# Mutating a minibinder against putative peptidase M15A

The target is a bacterial protein, putative peptidase M15A.

Target sequence: MMSDTPWPHFTNAELTCRCGCGRMEMQADFMHKLESLREVFGRPMPVTSGYRCPEHNAAISVTGSNGPHTSGAAVDVLVSGQDAYDLIDLAKAAGMSGVGVKQHGPHRSRFIHLDALPRAANQPRPTIWSYPK

Starting binder sequence: QNAFEELYDEVKEAESVDAVVQLVSDFLDKYEQLLSEAMIKILRNIIERGGKGKLTLRSAENIKLFIKLVAEQLN

Folding the sequences together gives this model.
Amino acid sequence: MMSDTPWPHFTNAELTCRCGCGRMEMQADFMHKLESLREVFGRPMPVTSGYRCPEHNAAISVTGSNGPHTSGAAVDVLVSGQDAYDLIDLAKAAGMSGVGVKQHGPHRSRFIHLDALPRAANQPRPTIWSYPK
Amino acid sequence: QNAFEELYDEVKEAESVDAVVQLVSDFLDKYEQLLSEAMIKILRNIIERGGKGKLTLRSAENIKLFIKLVAEQLN
Repeated sequence: MMSDTPWPHFTNAELTCRCGCGRMEMQADFMHKLESLREVFGRPMPVTSGYRCPEHNAAISVTGSNGPHTSGAAVDVLVSGQDAYDLIDLAKAAGMSGVGVKQHGPHRSRFIHLDALPRAANQPRPTIWSYPK
Repeated sequence: QNAFEELYDEVKEAESVDAVVQLVSDFLDKYEQLLSEAMIKILRNIIERGGKGKLTLRSAENIKLFIKLVAEQLN
């Protein structure tokens, strides 16, 4: 069955801000990279967080109203273990520049953040980071 | 010019899934010893999926973009 978005591997539910505002402001350039990555990864890439409106991001993230997800060029992918290891390698090859690693805790809480943000003041890229326990 | 730029120059003109798969196969045959194990695995998986008829024209376009992005990262 076809996706309900222009991107065949990613659904409206995955990409829409979780706060209920209905905004799904993903950058097309980023989504093309994400689709190319999904193609070669060849495994499920469930997105648990796509676009976040500035208000929602400020409520849940230390990045405030201007985090990677507010740009529409970031996703959190529900993967762990070897799948996460392989995904990080391929993401870098596919031009992703930001990698956030959360691999502690229960399996269903483990994710990899991927973004294609450019280098800027107070926004080092390329980079990798981890999340505190 | 890196090897992936060379590959991209060839695949961007390919008009069929089979043509893309053949070019990837030829590239792997030529350059395997210079590629990381992770990249070899990806290219082999593409070839396998092509042989099983599991790639679409959209898949081929995504593969071309991946090759382009890799070429850009190596420059």

All structures here are computer models, and the effects on binding are predicted from them rather than measured.

## I63H

The starting binder is the first template, and mutating it with I63H, in helix 4, is predicted to diminish binding sharply. The isoleucine only grazes target E39, yet the histidine mutant cannot be placed reliably on the target. So slight a contact does not explain the loss.

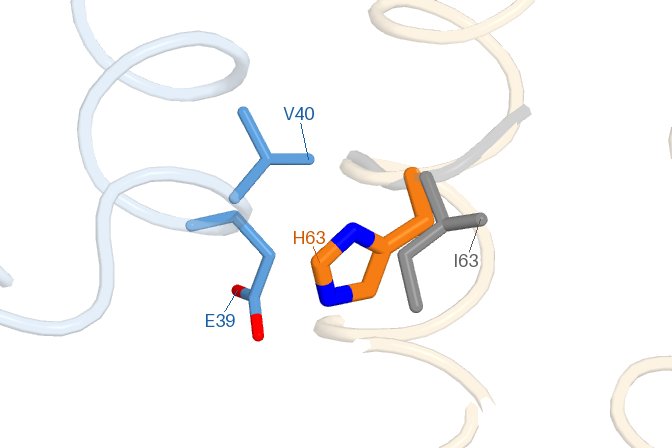
I63H overlaid on the template's pose, with the old side chain in gray, the new one in orange, and target E39 and V40 in blue. Here and below, any dashes link polar atoms that lie close in one sampled model; the text goes by what most predictions agree on, which may be fewer bonds.

## R49N

R49N, in helix 3, is predicted to diminish binding. The arginine forms a salt bridge with target E39 and a hydrogen bond to its backbone. Asparagine, shorter and uncharged, keeps no stable contact with the target, which probably accounts for the decline.

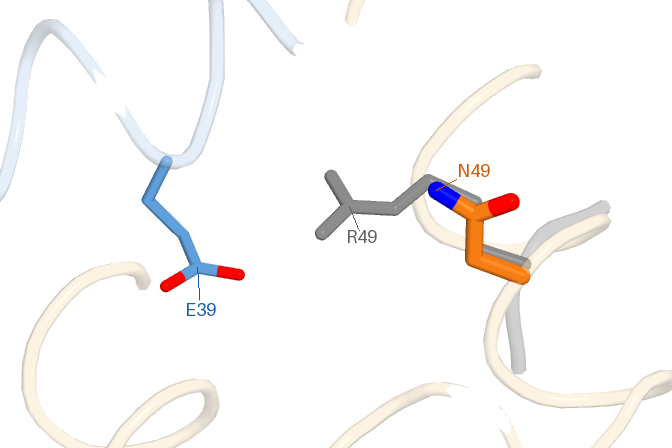
R49N beside target E39.

## L69G

Removing a helix 4 side chain with L69G diminishes predicted binding. Leucine rests against target K33 and A94, whereas glycine only brushes target A93. Nearby contacts rearrange: binder F66 trades target A94 for L90, binder V70 leaves target A93, and binder Q73 reaches target K92. Lost nonpolar surface is a likely cost, and glycine also tends to destabilize helices.

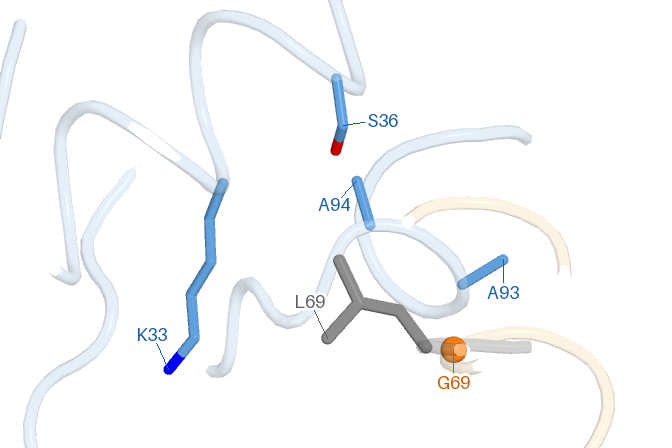
L69G with target K33, S36, A93 and A94.

## N62R

The helix 4 mutation N62R is predicted to diminish binding greatly. Asparagine fits against target E35, S36 and E39, and hydrogen-bonds to E39. Arginine might seem a good partner for those glutamates, but the mutant has no dependable binding mode. The site may be too tight for a long side chain, even one of complementary charge.

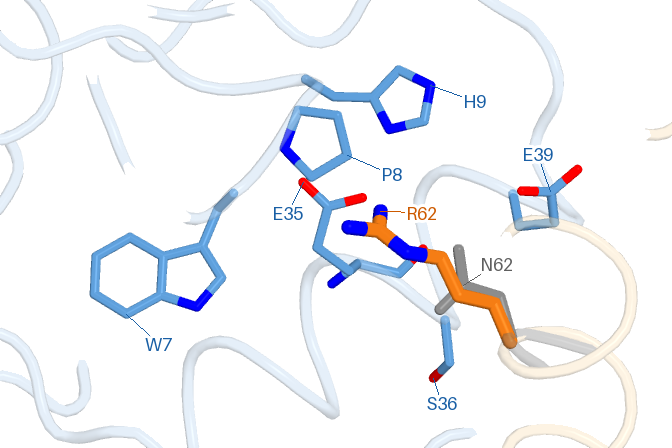
N62R overlaid on the template's pose, with target W7, P8, H9, E35, S36 and E39.

## F66Q

With F66Q, also in helix 4, predicted binding falls steeply. The phenylalanine ring covers a nonpolar patch formed by target V40, A93 and A94. With glutamine, the binder's placement becomes uncertain, plausibly because a polar amide must shed water to lie against side chains that offer no hydrogen bonds in return.

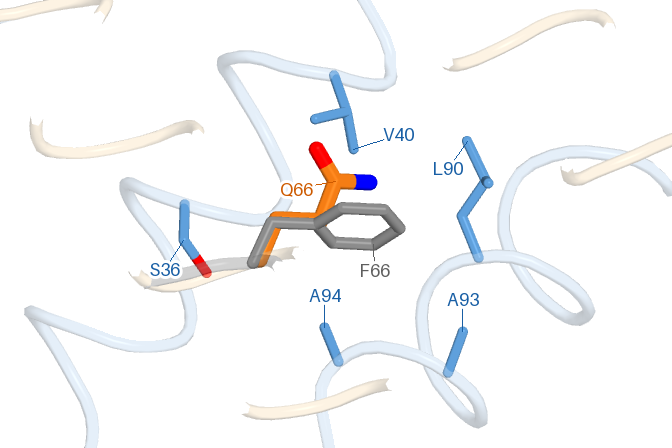
F66Q overlaid on the template's pose, with target S36, V40, L90, A93 and A94.

## I42D

I42D puts an acid in helix 3 and is predicted to diminish binding severely. Isoleucine lies against target V40 and L90, while the aspartate mutant finds no convincing position on the target. Burying a negative charge beside these hydrophobic residues is the likely problem.

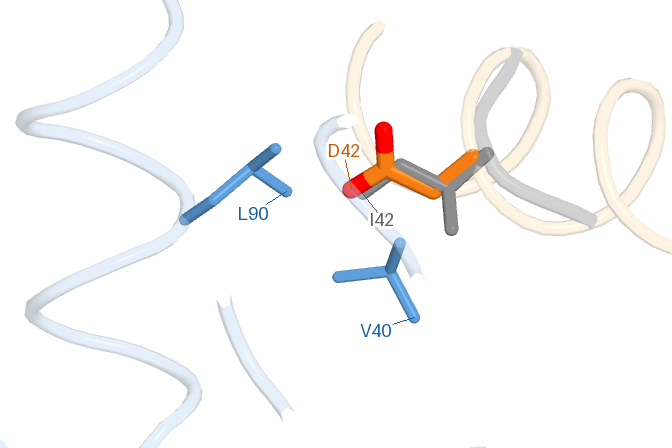
I42D overlaid on the template's pose, with target V40 and L90.

## I46K

One turn along helix 3, I46K greatly diminishes predicted binding. Isoleucine makes only glancing contact with target V40. Lysine instead hydrogen-bonds to target S36, and the binder shifts. Binder A38 gains target D89 and L90, and binder M39 gains target A93. However, binder I42 leaves target L90, binder R58 leaves target P8, and binder R49 loses its bond to the backbone of target E39. The new hydrogen bond seems poor compensation for this rearrangement.

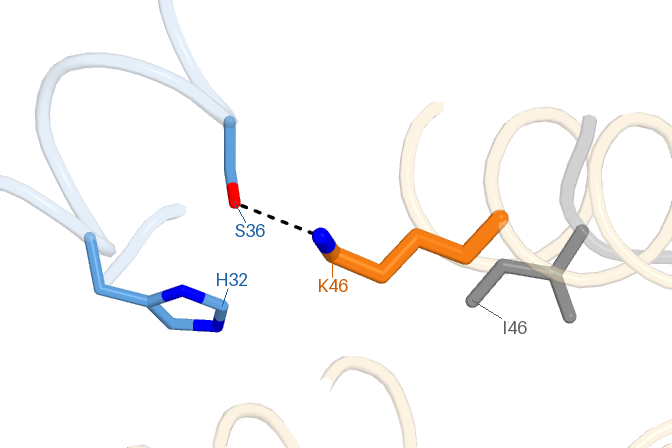
I46K with target H32 and S36, the old binder overlaid on the new pose.

## L69W

L69W, in helix 4, is predicted to boost binding, and this mutant becomes the template. Tryptophan keeps leucine's contacts with target K33 and A94 and extends to target H32 and S36. Together with the glycine result, this suggests that the site rewards a broad side chain.

Elsewhere, the binder's own S36, in a loop, gains a hydrogen bond to target D89, and binder A38 settles against target D86 and D89. Binder N62 and F66 lose touch with target E35 and A93, respectively.

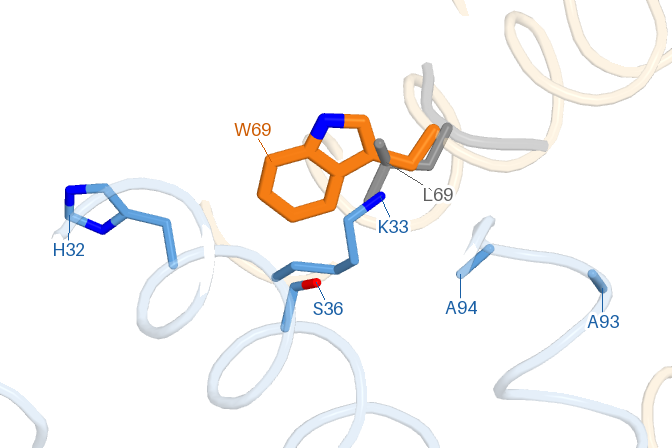
L69W with target H32, K33, S36, A93 and A94.

## R49H

On the template that now carries W69, R49H is predicted to diminish binding sharply. Histidine replaces the arginine that holds both the carboxylate and the backbone of target E39, and no reliable arrangement of the complex emerges. Short and mostly neutral, histidine probably cannot do arginine's job, though the contacts do not show why the penalty exceeds asparagine's.

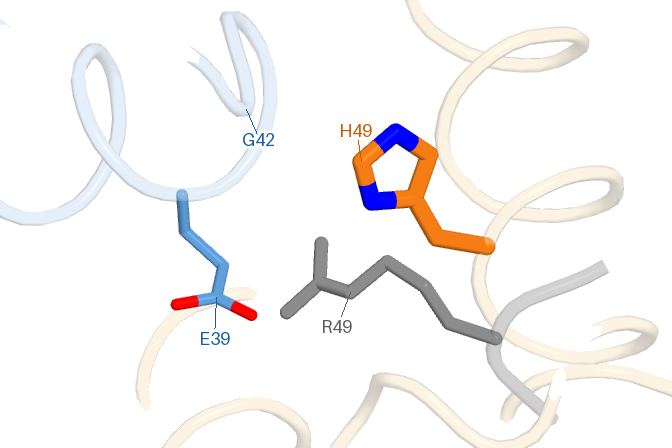
R49H with target E39 and G42.

## K41Q

Predicted binding is greatly diminished by K41Q, in helix 3. Lysine forms a salt bridge with target D86 while sitting near the positive charge of target R43. Glutamine holds no lasting contact, binder S36 loses its hydrogen bond to target D89, and binder A38 leaves target D86 and L90. The salt bridge appears to secure this region, outweighing any repulsion.

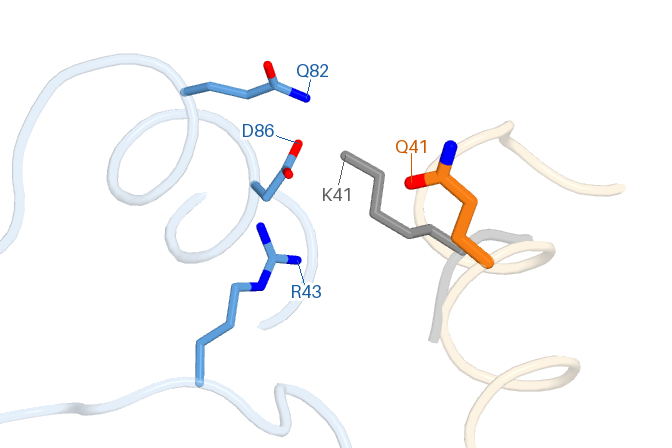
K41Q with target R43, Q82 and D86.

## A38Y

A38Y, early in helix 3, is predicted to diminish binding by a wide margin. Alanine nestles among target D86, D89 and L90, but tyrosine retains only D89. The hydrogen bond from binder S36 to target D89 disappears, as does the contact of binder M39 with target L90. The large ring probably holds apart surfaces that a methyl group allows to meet.

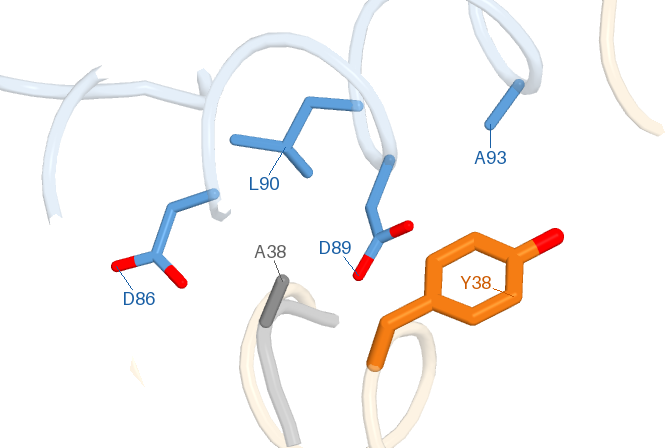
A38Y with target D86, D89, L90 and A93.

## V70A

Trimming a helix 4 side chain with V70A diminishes predicted binding. Valine's packing against target A93 gives way to a hydrogen bond between the backbones of the same residues. Binder F66 gains target A93 but loses target L37. The new bond apparently does not repay the lost nonpolar contact.

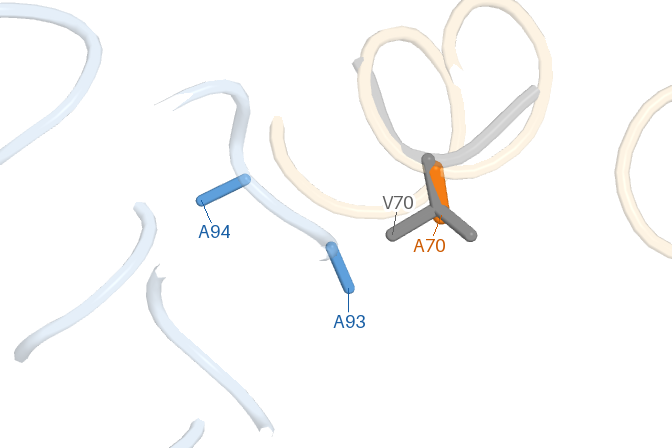
V70A with target A93 and A94.

## I46F

I46F, in helix 3, is predicted to diminish binding severely. In this template isoleucine sits against target V40, whereas the phenylalanine mutant has no well-defined docking position. Since lysine also fares badly here, the site seems to need a compact shape as well as hydrophobic character.

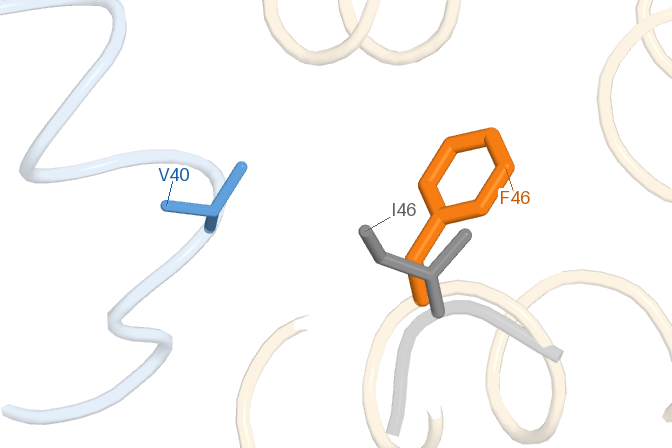
I46F overlaid on the template's pose, with target V40.

## M39W

The helix 3 mutation M39W brings a large drop in predicted binding. Both methionine and tryptophan contact target L90. Binder A38 loses that leucine, while binder F66 gains it along with target S36. The bulky indole may crowd its neighbors, but these modest changes do not fully explain the drop.

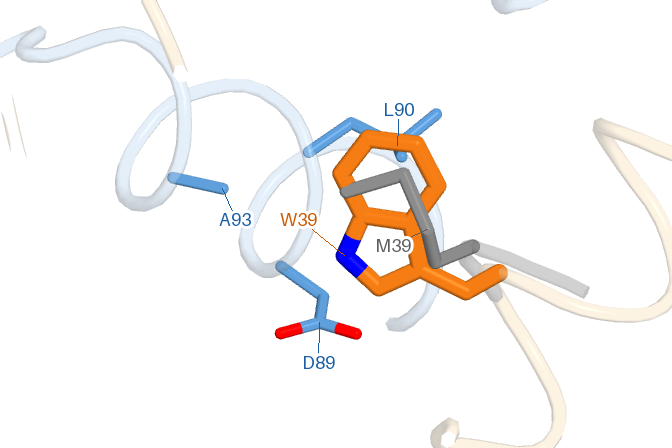
M39W with target D89, L90 and A93.

## Q73E

Near the end of helix 4, Q73E leaves predicted binding essentially unchanged, and the template keeps glutamine. Either side chain lies against target A93 and G95, and binder F66 adds a contact with target S36. Glutamine and glutamate have similar shapes, and the added charge seems to matter little here.

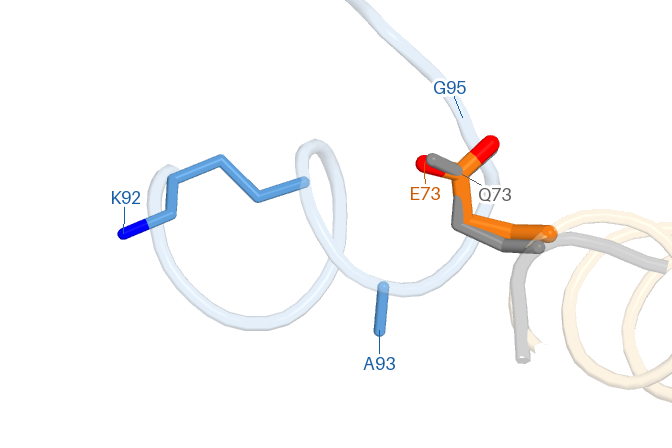
Q73E with target K92, A93 and G95.

## R49E

Reversing a helix 3 charge with R49E is predicted to diminish binding greatly. An acid replaces the salt-bridge partner of target E39, and the binder can no longer be positioned with confidence. Repulsion probably adds to the cost of removing arginine, which none of the replacements tried can match.

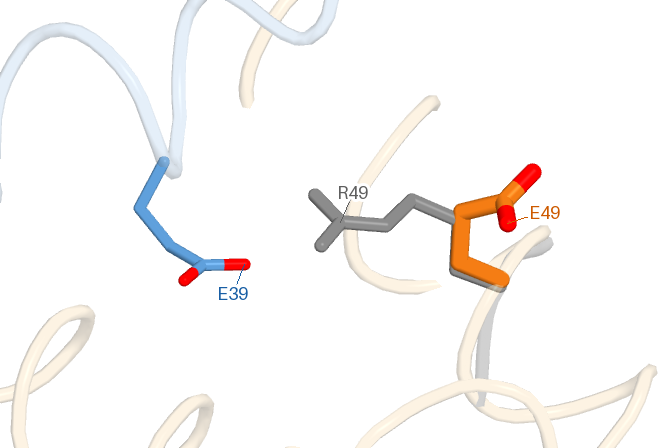
R49E overlaid on the template's pose, with target E39.

## I42G

I42G, in helix 3, boosts predicted binding and joins L69W in the template. Isoleucine contacts target V40 and L90, whereas glycine merely skims V40. Meanwhile, binder F66 gains target S36 and L90, so removing the side chain may let the ring seat more fully. This also suggests that I42D suffers from what aspartate brings rather than from the absence of isoleucine.

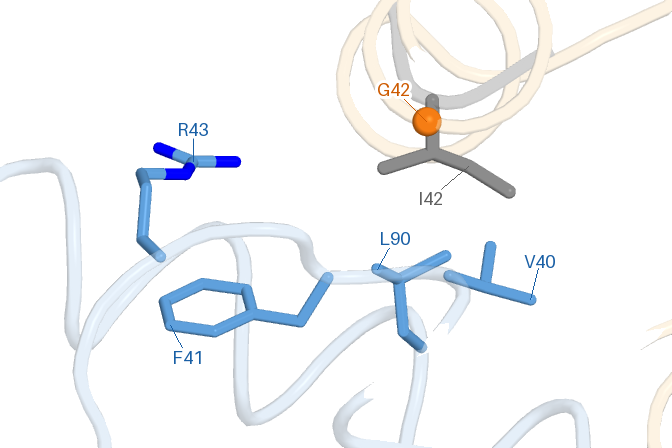
I42G with target V40, F41, R43 and L90.

## F66L

On the template carrying G42 and W69, F66L is predicted to diminish binding. Phenylalanine spans target S36, L37, V40, L90 and A94, and leucine misses L37 and L90. Binder L43 and I63 gain target V40 and E39, respectively, and binder N62 exchanges packing against target S36 for a backbone hydrogen bond. Binder A38 loses target D89, and the salt bridge from binder K41 to target D86 breaks. Leucine preserves the nonpolar character that glutamine lacks, but seems too small to fill the site.

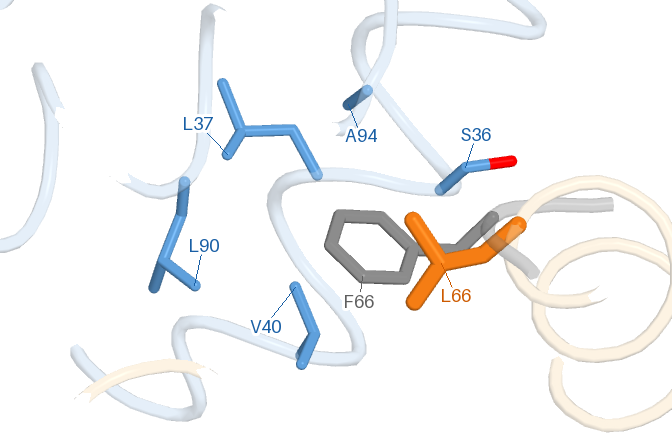
F66L with target S36, L37, V40, L90 and A94.

## M39F

M39F, in helix 3, makes little difference to predicted binding, so methionine stays. Phenylalanine keeps the contact with target L90 and adds target A93, while binder Q73 reaches target A94. Added contacts thus need not bring a gain. The site appears to accept a ring smaller than tryptophan's, although M39W is made on a template that still has I42.

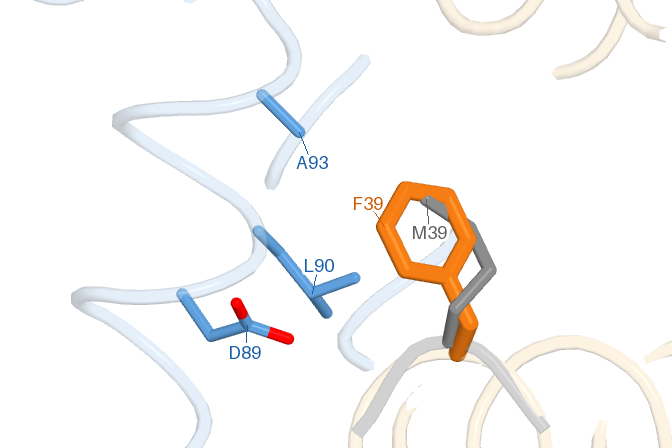
M39F with target D89, L90 and A93.

## The final design

The best design combines I42G and L69W and is predicted to bind far better than the starting binder, with a confidently modelled interface.

Final binder sequence: QNAFEELYDEVKEAESVDAVVQLVSDFLDKYEQLLSEAMIKGLRNIIERGGKGKLTLRSAENIKLFIKWVAEQLN

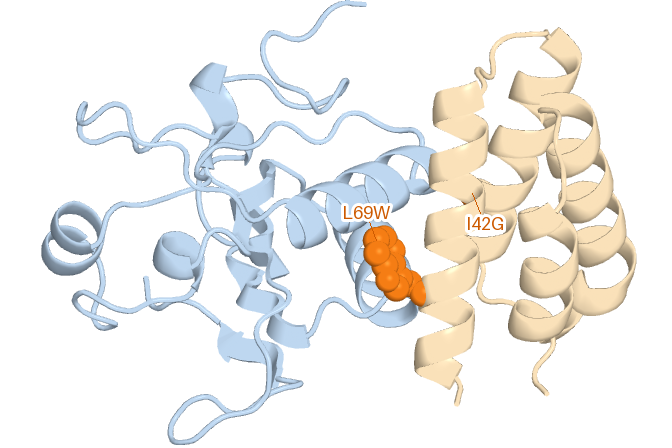
The final complex, with the target in pale blue, the binder in pale orange, and the I42G and L69W sites as orange spheres.

## What this target wants from a binder

The predictions favor a nonpolar core built from binder helices 3 and 4. Phenylalanine at binder position 66 covers the patch around target L37, V40, L90 and A94, and tryptophan at 69 extends the coverage to target H32 and K33. Medium-sized hydrophobic residues support them: binder I46 on target V40, binder V70 on target A93, and methionine or phenylalanine at binder position 39 on target L90. Small residues are preferred at binder positions 38 and 42, where alanine and glycine probably allow a close fit.

Around this core, the models favor specific polar partners. Target E39 is held by binder R49, S59 and N62, target D86 pairs with binder K41, and target D89 hydrogen-bonds to binder S36. Binder position 73 accepts either glutamine or glutamate.

In the binder, the predictions argue against removing the positive charge at 41 or 49, shrinking 66, 69 or 70, and introducing polar or charged groups as in I42D, I46K, I63H and F66Q. They also disfavor the added bulk of A38Y, M39W, I46F and N62R. Among the mutations tried, a larger side chain boosts predicted binding only at position 69.